How do you grip a protein surface where greasy side chains lie among acids, and where exposed backbone needs hydrogen-bond partners once its water is pushed aside? That was the problem posed by a site on a Streptomyces acyl carrier protein, built partly from helices and partly from loops. The binder was a nanobody, and its variants formed a ranked series. Every structure and binding verdict here came from computation, with no experimental measurement behind it.

The target sequence was: MTTDTTPHSRAYDLLASVLSNKFEVPSEAIVPTATFEQLDLDSLAVVELFVVLTEELGIEVQDGEADPDLTLAGVADLIAEAVKP

The starting nanobody was: QLQLVESGGGLVQAGGSMRLSCAASGFSDINFMGWHRQAPGKQRELVAKIVYLLLRYDDSVKGRFTISRDNTKNTVYLQMNSLKVEDTAVYYCAAAEKPMGYEFEYWGQGTQVTVSS

Structure prediction before any mutation:
Amino acid sequence: MTTDTTPHSRAYDLLASVLSNKFEVPSEAIVPTATFEQLDLDSLAVVELFVVLTEELGIEVQDGEADPDLTLAGVADLIAEAVKP
Amino acid sequence: QLQLVESGGGLVQAGGSMRLSCAASGFSDINFMGWHRQAPGKQRELVAKIVYLLLRYDDSVKGRFTISRDNTKNTVYLQMNSLKVEDTAVYYCAAAEKPMGYEFEYWGQGTQVTVSS
């Protein structure tokens, strides 16, 4: 059921949408336990993903390399925490 | 023993700049850090925070303040440019070990910033 509107679920839905639409990740591979490594996203692609997400959310990303073991659920948690007032 | 110690506050003229530092002793990482401020008679408010690679700024300071960190020194900074009288407050460093569902758990004692016109 996708009617949950919590900050986490909105962040996850945005993340899934960007991965599908802009990074052409197959929708069947987009699951909460997937990691960037499992999706074959290299460090440049992950930085680009964060840039797209932050532009849509009005936050910033600093320079750095993402941990390849981050899961999509974990990223959604980080996004939700960052936008929390 | 986990401890946050702020430094760098003081008196500055409006339009000036100041850099605050926060030494984070005993923390294994500084991935979840923030600066808050409290002016007399007001509630403590977020100024800027770091959540992993993501940076969030209060709208009132965006473009003027920059949060950063130096992992080799376990230190977080707040560079404050174009200071205004309304930036006058006690500035607190804050930290969390885990961001999900938790408010900042650890707080420094604060450093006074006073901006004079």

Numbering ran sequentially along each chain, without an antibody numbering scheme. At the start, the binder's CDR2 loop lay between the target's loop around E60 and Q62 and its helix around L78 and A82, which CDR1 and CDR3 also reached. Each trial changed the best design so far, called the parent, and was compared with it.

Trial 1 swapped K to L at position 49, in CDR2, and predicted binding fell sharply. The lysine had hydrogen-bonded to the backbone of target E81 and K84 while resting against A82. With leucine, the nanobody could not be placed reliably. A helix end exposes carbonyl oxygens that suit an ammonium group, so losing that donor was the likely cost. The parent stayed.

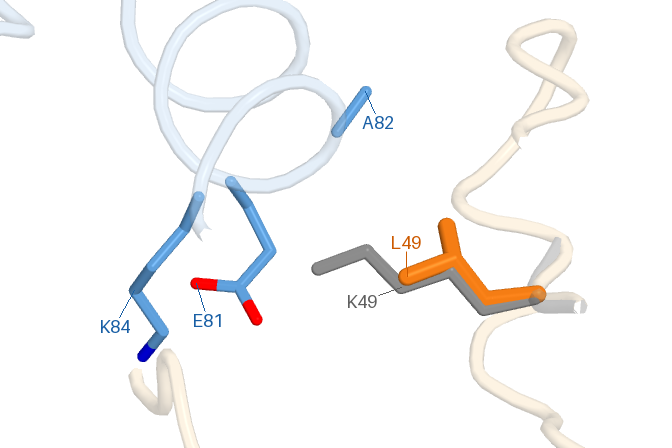
K to L at position 49 is overlaid on the parent's pose, with the old side chain gray, the new one orange, and target E81, A82 and K84 blue. In every panel, a dashed line is a polar contact in that particular model; the text follows the consensus of the predictions, so the two can differ.

In trial 2, V to N at position 51, also in CDR2, was predicted to be strongly deleterious. Valine had nestled against L78, E81 and A82 on the target helix, whereas the variant had no convincing docked arrangement. An amide there would probably give up water without finding good partners. Valine was kept.

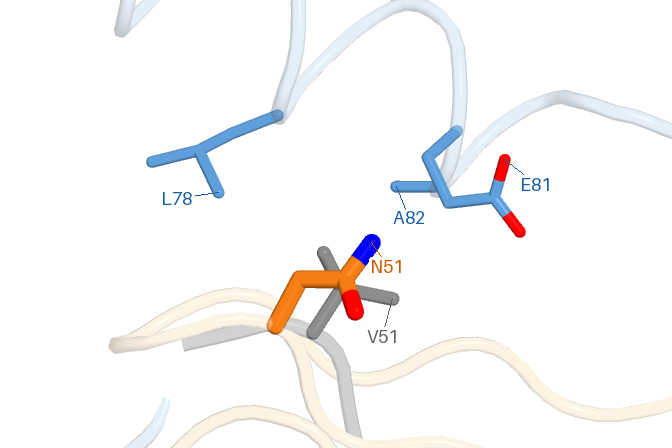
V to N at position 51 is shown beside target L78, E81 and A82.

Trial 3 made the swap V to S at position 51, which underperformed badly in silico. Again, no trustworthy geometry replaced valine's contacts with the helix. Serine is small, so crowding was an unlikely cause; more plausibly, it offered too little nonpolar surface to target L78 and A82. The parent was unchanged.

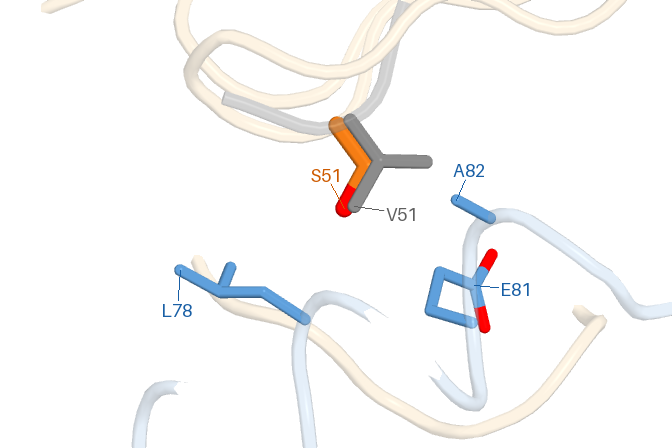
V to S at position 51 appears with target L78, E81 and A82.

With R to N at position 56 of CDR2, in trial 4, computed binding went up greatly. Arginine had leaned on target V83 and hydrogen-bonded to the backbone of A82, V83 and K84. Asparagine kept only the A82 bond and lay against target I59, which binder L54 stopped touching. Why would fewer hydrogen bonds do better? Perhaps a short amide satisfied the helix end without the cost of ordering a long, flexible chain, though the contacts alone did not settle it. This variant became the parent.

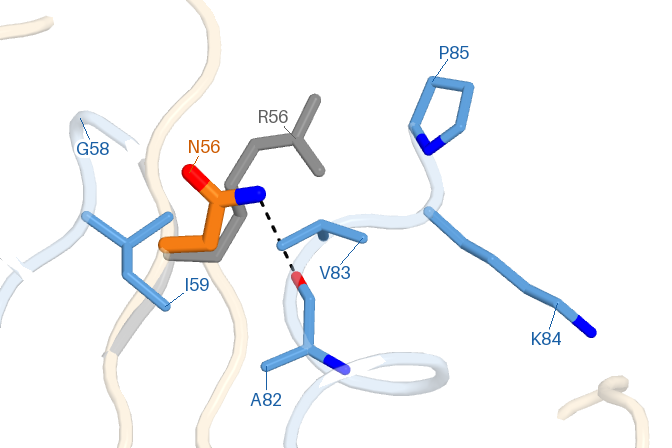
R to N at position 56 is shown among target I59, A82, V83 and K84.

Trial 5 swapped V to L at position 51 and greatly underperformed the parent in silico. Leucine still met target E81 and A82 but lost valine's contact with L78. Elsewhere, binder Y52 gained target A66 and D67, and binder L54 gained target F50. The longer side chain may have nudged the loop into a less favorable seat. It was not retained.

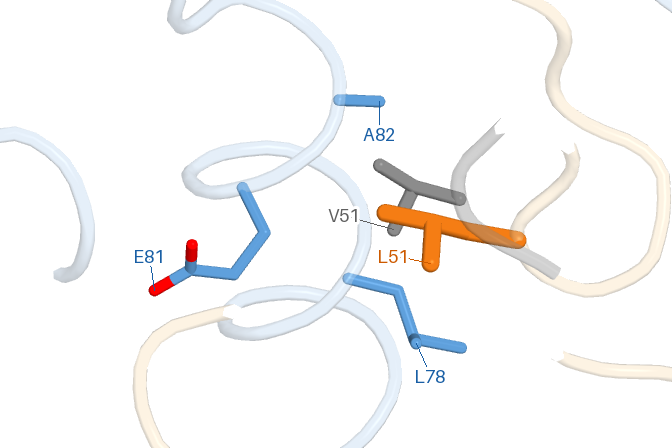
V to L at position 51 is drawn against target L78, E81 and A82.

Trial 6, N to V at position 56, sent computed binding steeply down. Valine touched target A82 but lacked asparagine's hydrogen bond to that backbone and its contact with target I59. Binder L54 traded target L78 for I59, binder K49 lost its bond to target K84, and binder Y57 left target E60. A side chain unable to donate a hydrogen bond apparently unsettled its neighbors too. Asparagine stayed.

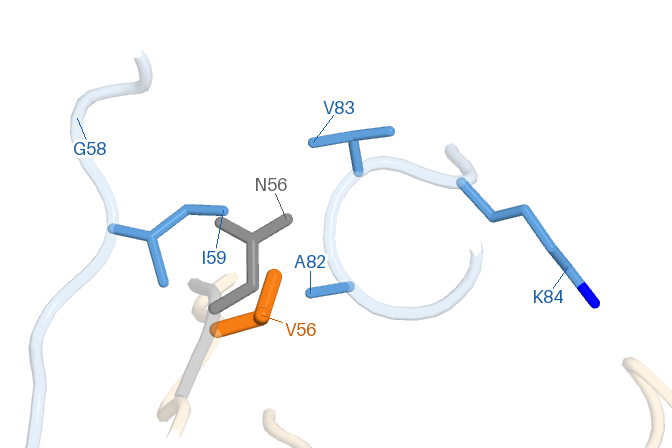
N to V at position 56 appears near target I59, A82, V83 and K84.

In trial 7, G to Y at position 101, in CDR3, was predicted to be neutral. Glycine had only grazed target E81 and K84. Tyrosine hydrogen-bonded to target D77 and, through its own backbone, to K84. Such bonds may gain little at an interface's rim, where water can make them equally well. The swap was not carried forward.

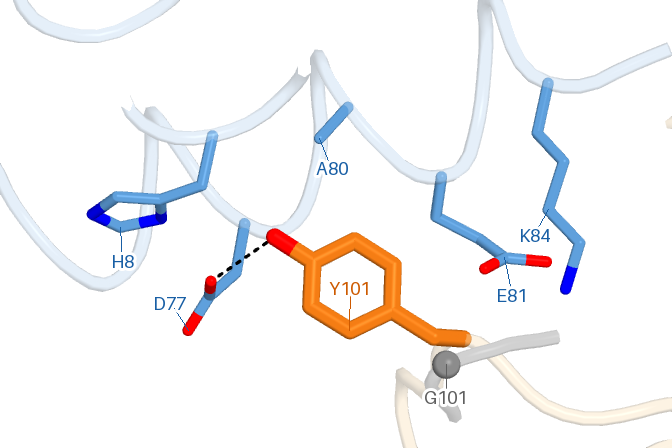
G to Y at position 101 is shown with target D77, E81 and K84.

Trial 8 combined L to A at position 55, N to R at position 56 and Y to R at position 102, and computed binding dropped heavily. In CDR2, alanine preserved the backbone pairing with target E60 and the contact with Q62, but lost leucine's packing against E60. Binder R56 bonded to the backbone of target V83 and K84 instead of A82. In CDR3, tyrosine had rested on target K84, while its replacement merely brushed E81. New contacts from binder I50 and I67 to target Q62 did not compensate. Reversing trial 4 probably contributed, but the effects could not be separated. The parent stood.

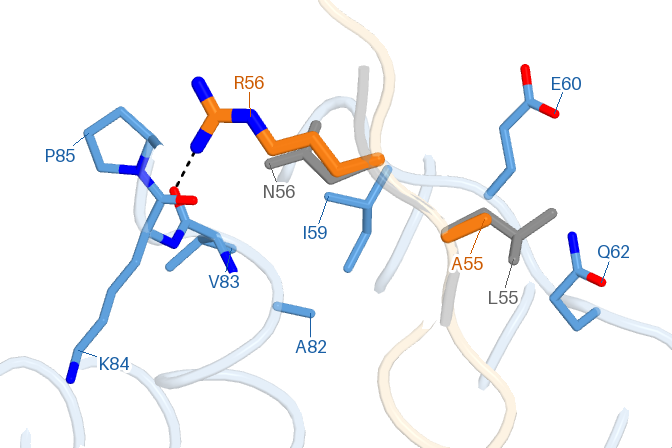
N to R at position 56 and L to A at position 55 are shown with target I59, E60, Q62, A82, V83 and K84.

Trial 9 swapped F to R at position 32, in CDR1, and outperformed the parent in silico. By then, phenylalanine made only glancing contact with target L78. Arginine lay along target E81 and formed a salt bridge with it. An underused ring had seemingly given way to a charge that suited this acidic helix. The variant became the new parent.

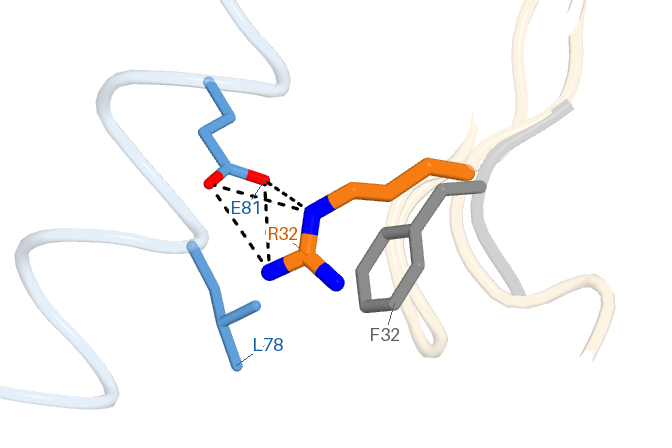
F to R at position 32 appears beside target L78 and E81.

Trial 10 applied V to L at position 51 to this parent, and predicted binding went down, though less steeply than in trial 5. Leucine kept valine's contacts with target L78, E81 and A82, and binder Y52 and Y102 gained others. However, binder R32 lost its salt bridge, Y52 left target L78, and binder G101 lost a backbone hydrogen bond to target K84. The cost of extra bulk seemed to fall on the neighbors. Valine remained.

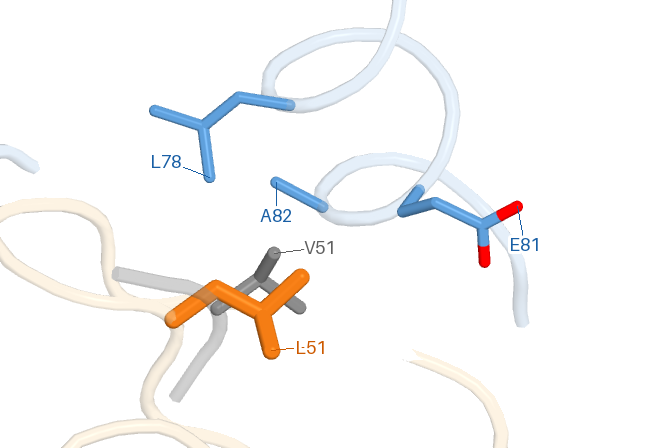
V to L at position 51 is shown facing target L78, E81 and A82.

In trial 11, L to V at position 54, L to H at position 55 and Y to E at position 57 were together predicted to be severely deleterious. In the parent's CDR2, L54 had sat among target F50, L78, I79 and A82, while binder L55 and Y57 lay against target E60. No dependable complex emerged for the variant. Valine may have underfilled the hydrophobic patch, and glutamate may have repelled E60, but neither was tested alone. None was kept.

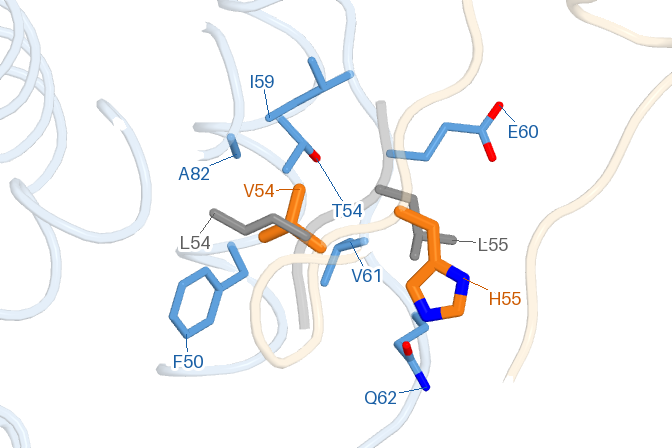
L to V at position 54 and L to H at position 55 are overlaid on the parent's pose, near target F50, E60, Q62 and A82.

Trial 12 brought L to K at position 53, L to M at position 54 and L to N at position 55, and underperformed by a wide margin in silico. The outer two leucines had paired their backbones with target Q62 and E60, flanking the one in the hydrophobic patch. The variant's placement was too uncertain to read. Adding charge and polarity to this closely packed stretch plausibly hurt, although no single swap could be blamed. The parent was retained.

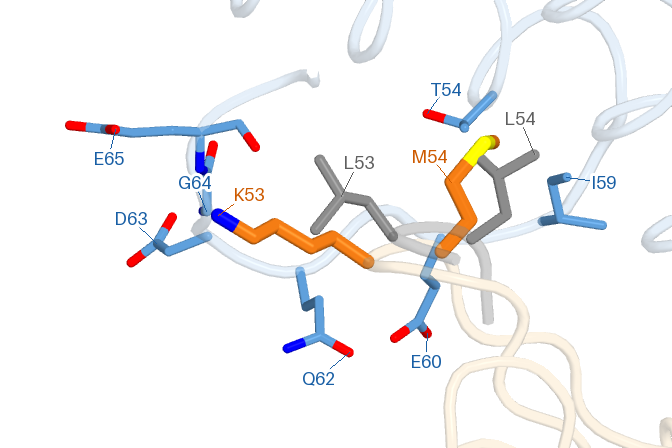
L to K at position 53 and L to M at position 54 are overlaid on the parent's pose, near target I59, E60, Q62 and G64.

For trial 13, P to G at position 99 in CDR3, computed binding stayed about level. Both residues just skimmed target E81, and binder G101 lost its backbone bond to target K84 without evident penalty. Proline's rigidity therefore seemed to matter little here. The parent kept its proline.

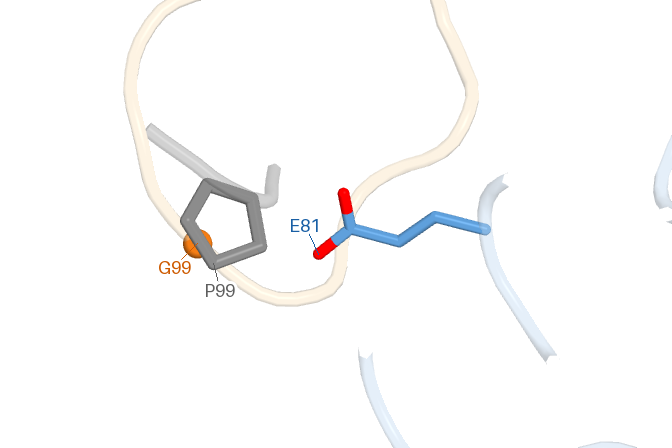
P to G at position 99 is drawn next to target E81.

Trial 14 joined I to L at position 50, Y to F at position 52 and L to D at position 55, and predicted binding plunged. Within CDR2, I50 had scarcely reached target Q62, while binder Y52 had hydrogen-bonded to the backbone of target D67 and touched L70 and L78. The variant yielded no credible bound structure. Losing the hydroxyl, or replacing leucine's packing on target E60 and Q62 with an acid, could have been responsible. All three swaps were dropped.

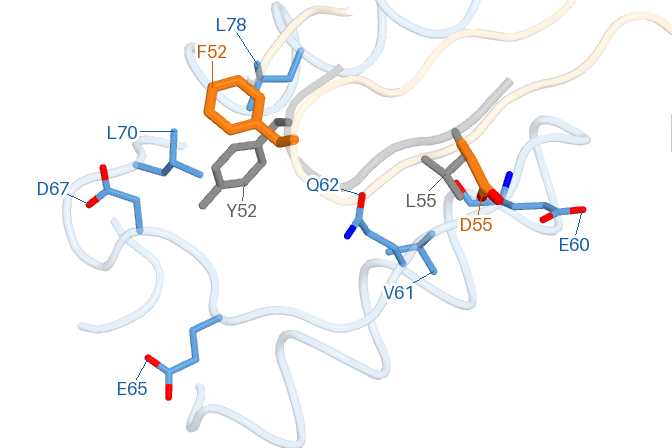
Y to F at position 52 and L to D at position 55 are overlaid on the parent's pose, with target E60, Q62, D67, L70 and L78.

In trial 15, V to R at position 51 was predicted to be highly deleterious. Valine's fit against target L78, E81 and A82 gave way to an unresolved placement. Although E81 offered an opposite charge, arginine was probably too long and too polar for this spot, consistent with the other swaps there. The parent held.

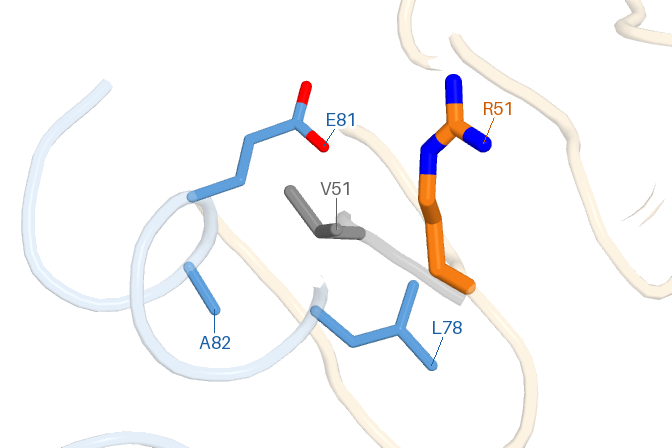
V to R at position 51 appears alongside target L78, E81 and A82.

Trial 16 swapped N to I at position 56, and computed binding fell far below the parent's. Asparagine had touched target I59 and bonded to the A82 backbone; with isoleucine, no reliable contacts could be assigned. As with valine, a branched hydrocarbon seemed a poor partner for an exposed carbonyl. Asparagine was kept.

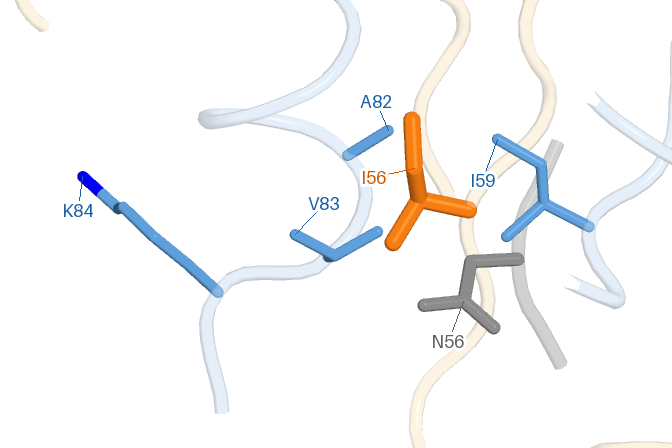
N to I at position 56 is shown with target I59, A82, V83 and K84.

Trial 17 combined L to I at position 53, L to Y at position 55 and K to G at position 98, and outperformed the parent in silico. Both CDR2 positions kept their backbone pairing with the target loop. Binder I53 packed against target F50, V61, E65 and A66, where leucine had met Q62 and G64. Binder Y55 gave up packing on target E60, kept Q62, and both touched and hydrogen-bonded to D63. Position 98, in CDR3, had no consistent target contact before or after, yet nearby M100 gained target L78 and E81, and binder G101 gained a backbone bond to target E81. Better CDR2 packing or a more pliable CDR3 could each have helped, so the credit belonged to the set, which was carried forward.

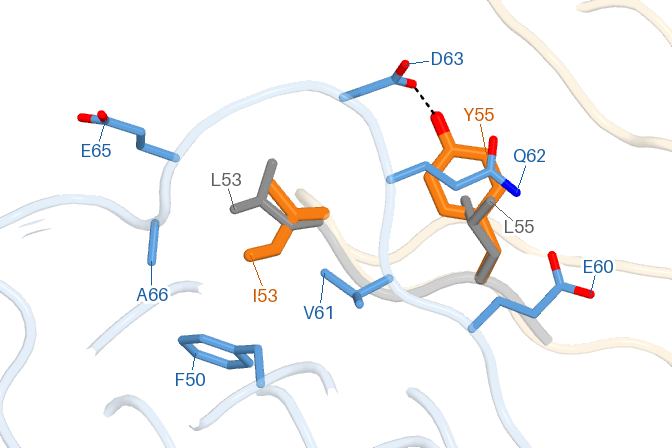
L to I at position 53 and L to Y at position 55 are shown with target F50, E60, V61, Q62, D63, E65 and A66.

That variant was the best overall, with a confidently modelled interface and predicted binding far above the start's. It differed from the start by R32, I53, Y55, N56 and G98.

Its sequence was: QLQLVESGGGLVQAGGSMRLSCAASGFSDINRMGWHRQAPGKQRELVAKIVYILYNYDDSVKGRFTISRDNTKNTVYLQMNSLKVEDTAVYYCAAAEGPMGYEFEYWGQGTQVTVSS

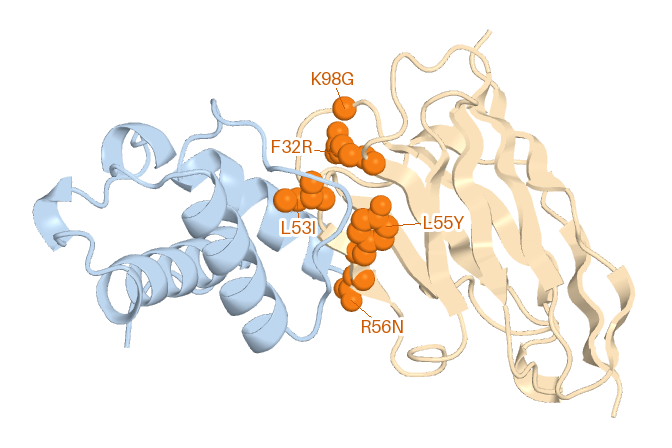
The whole final complex is shown with the target pale blue, the binder pale orange, and side chains that differ from the start as orange spheres.

So what did this target want from a binder? The predictions favored an interface carried by CDR2, with small, nonpolar V51 against the helix and L54 among target F50, L78, I79 and A82. Binder positions 53 and 55 paired backbones with target Q62 and E60. Isoleucine and tyrosine did well there, although positions 53 to 55 were only ever changed in groups.

Around that core, the predictions favored well-placed polar groups on the binder: K49 and the short amide of N56 for the backbone at the target helix's end, and R32 for target E81. CDR3 positions 99 and 101 tolerated the swaps tried. What the predictions disfavored was polarity or extra bulk at position 51, a hydrocarbon in place of the donor at 49 or 56, a long arginine at 56 and, less certainly, acids facing the target's already acidic loop.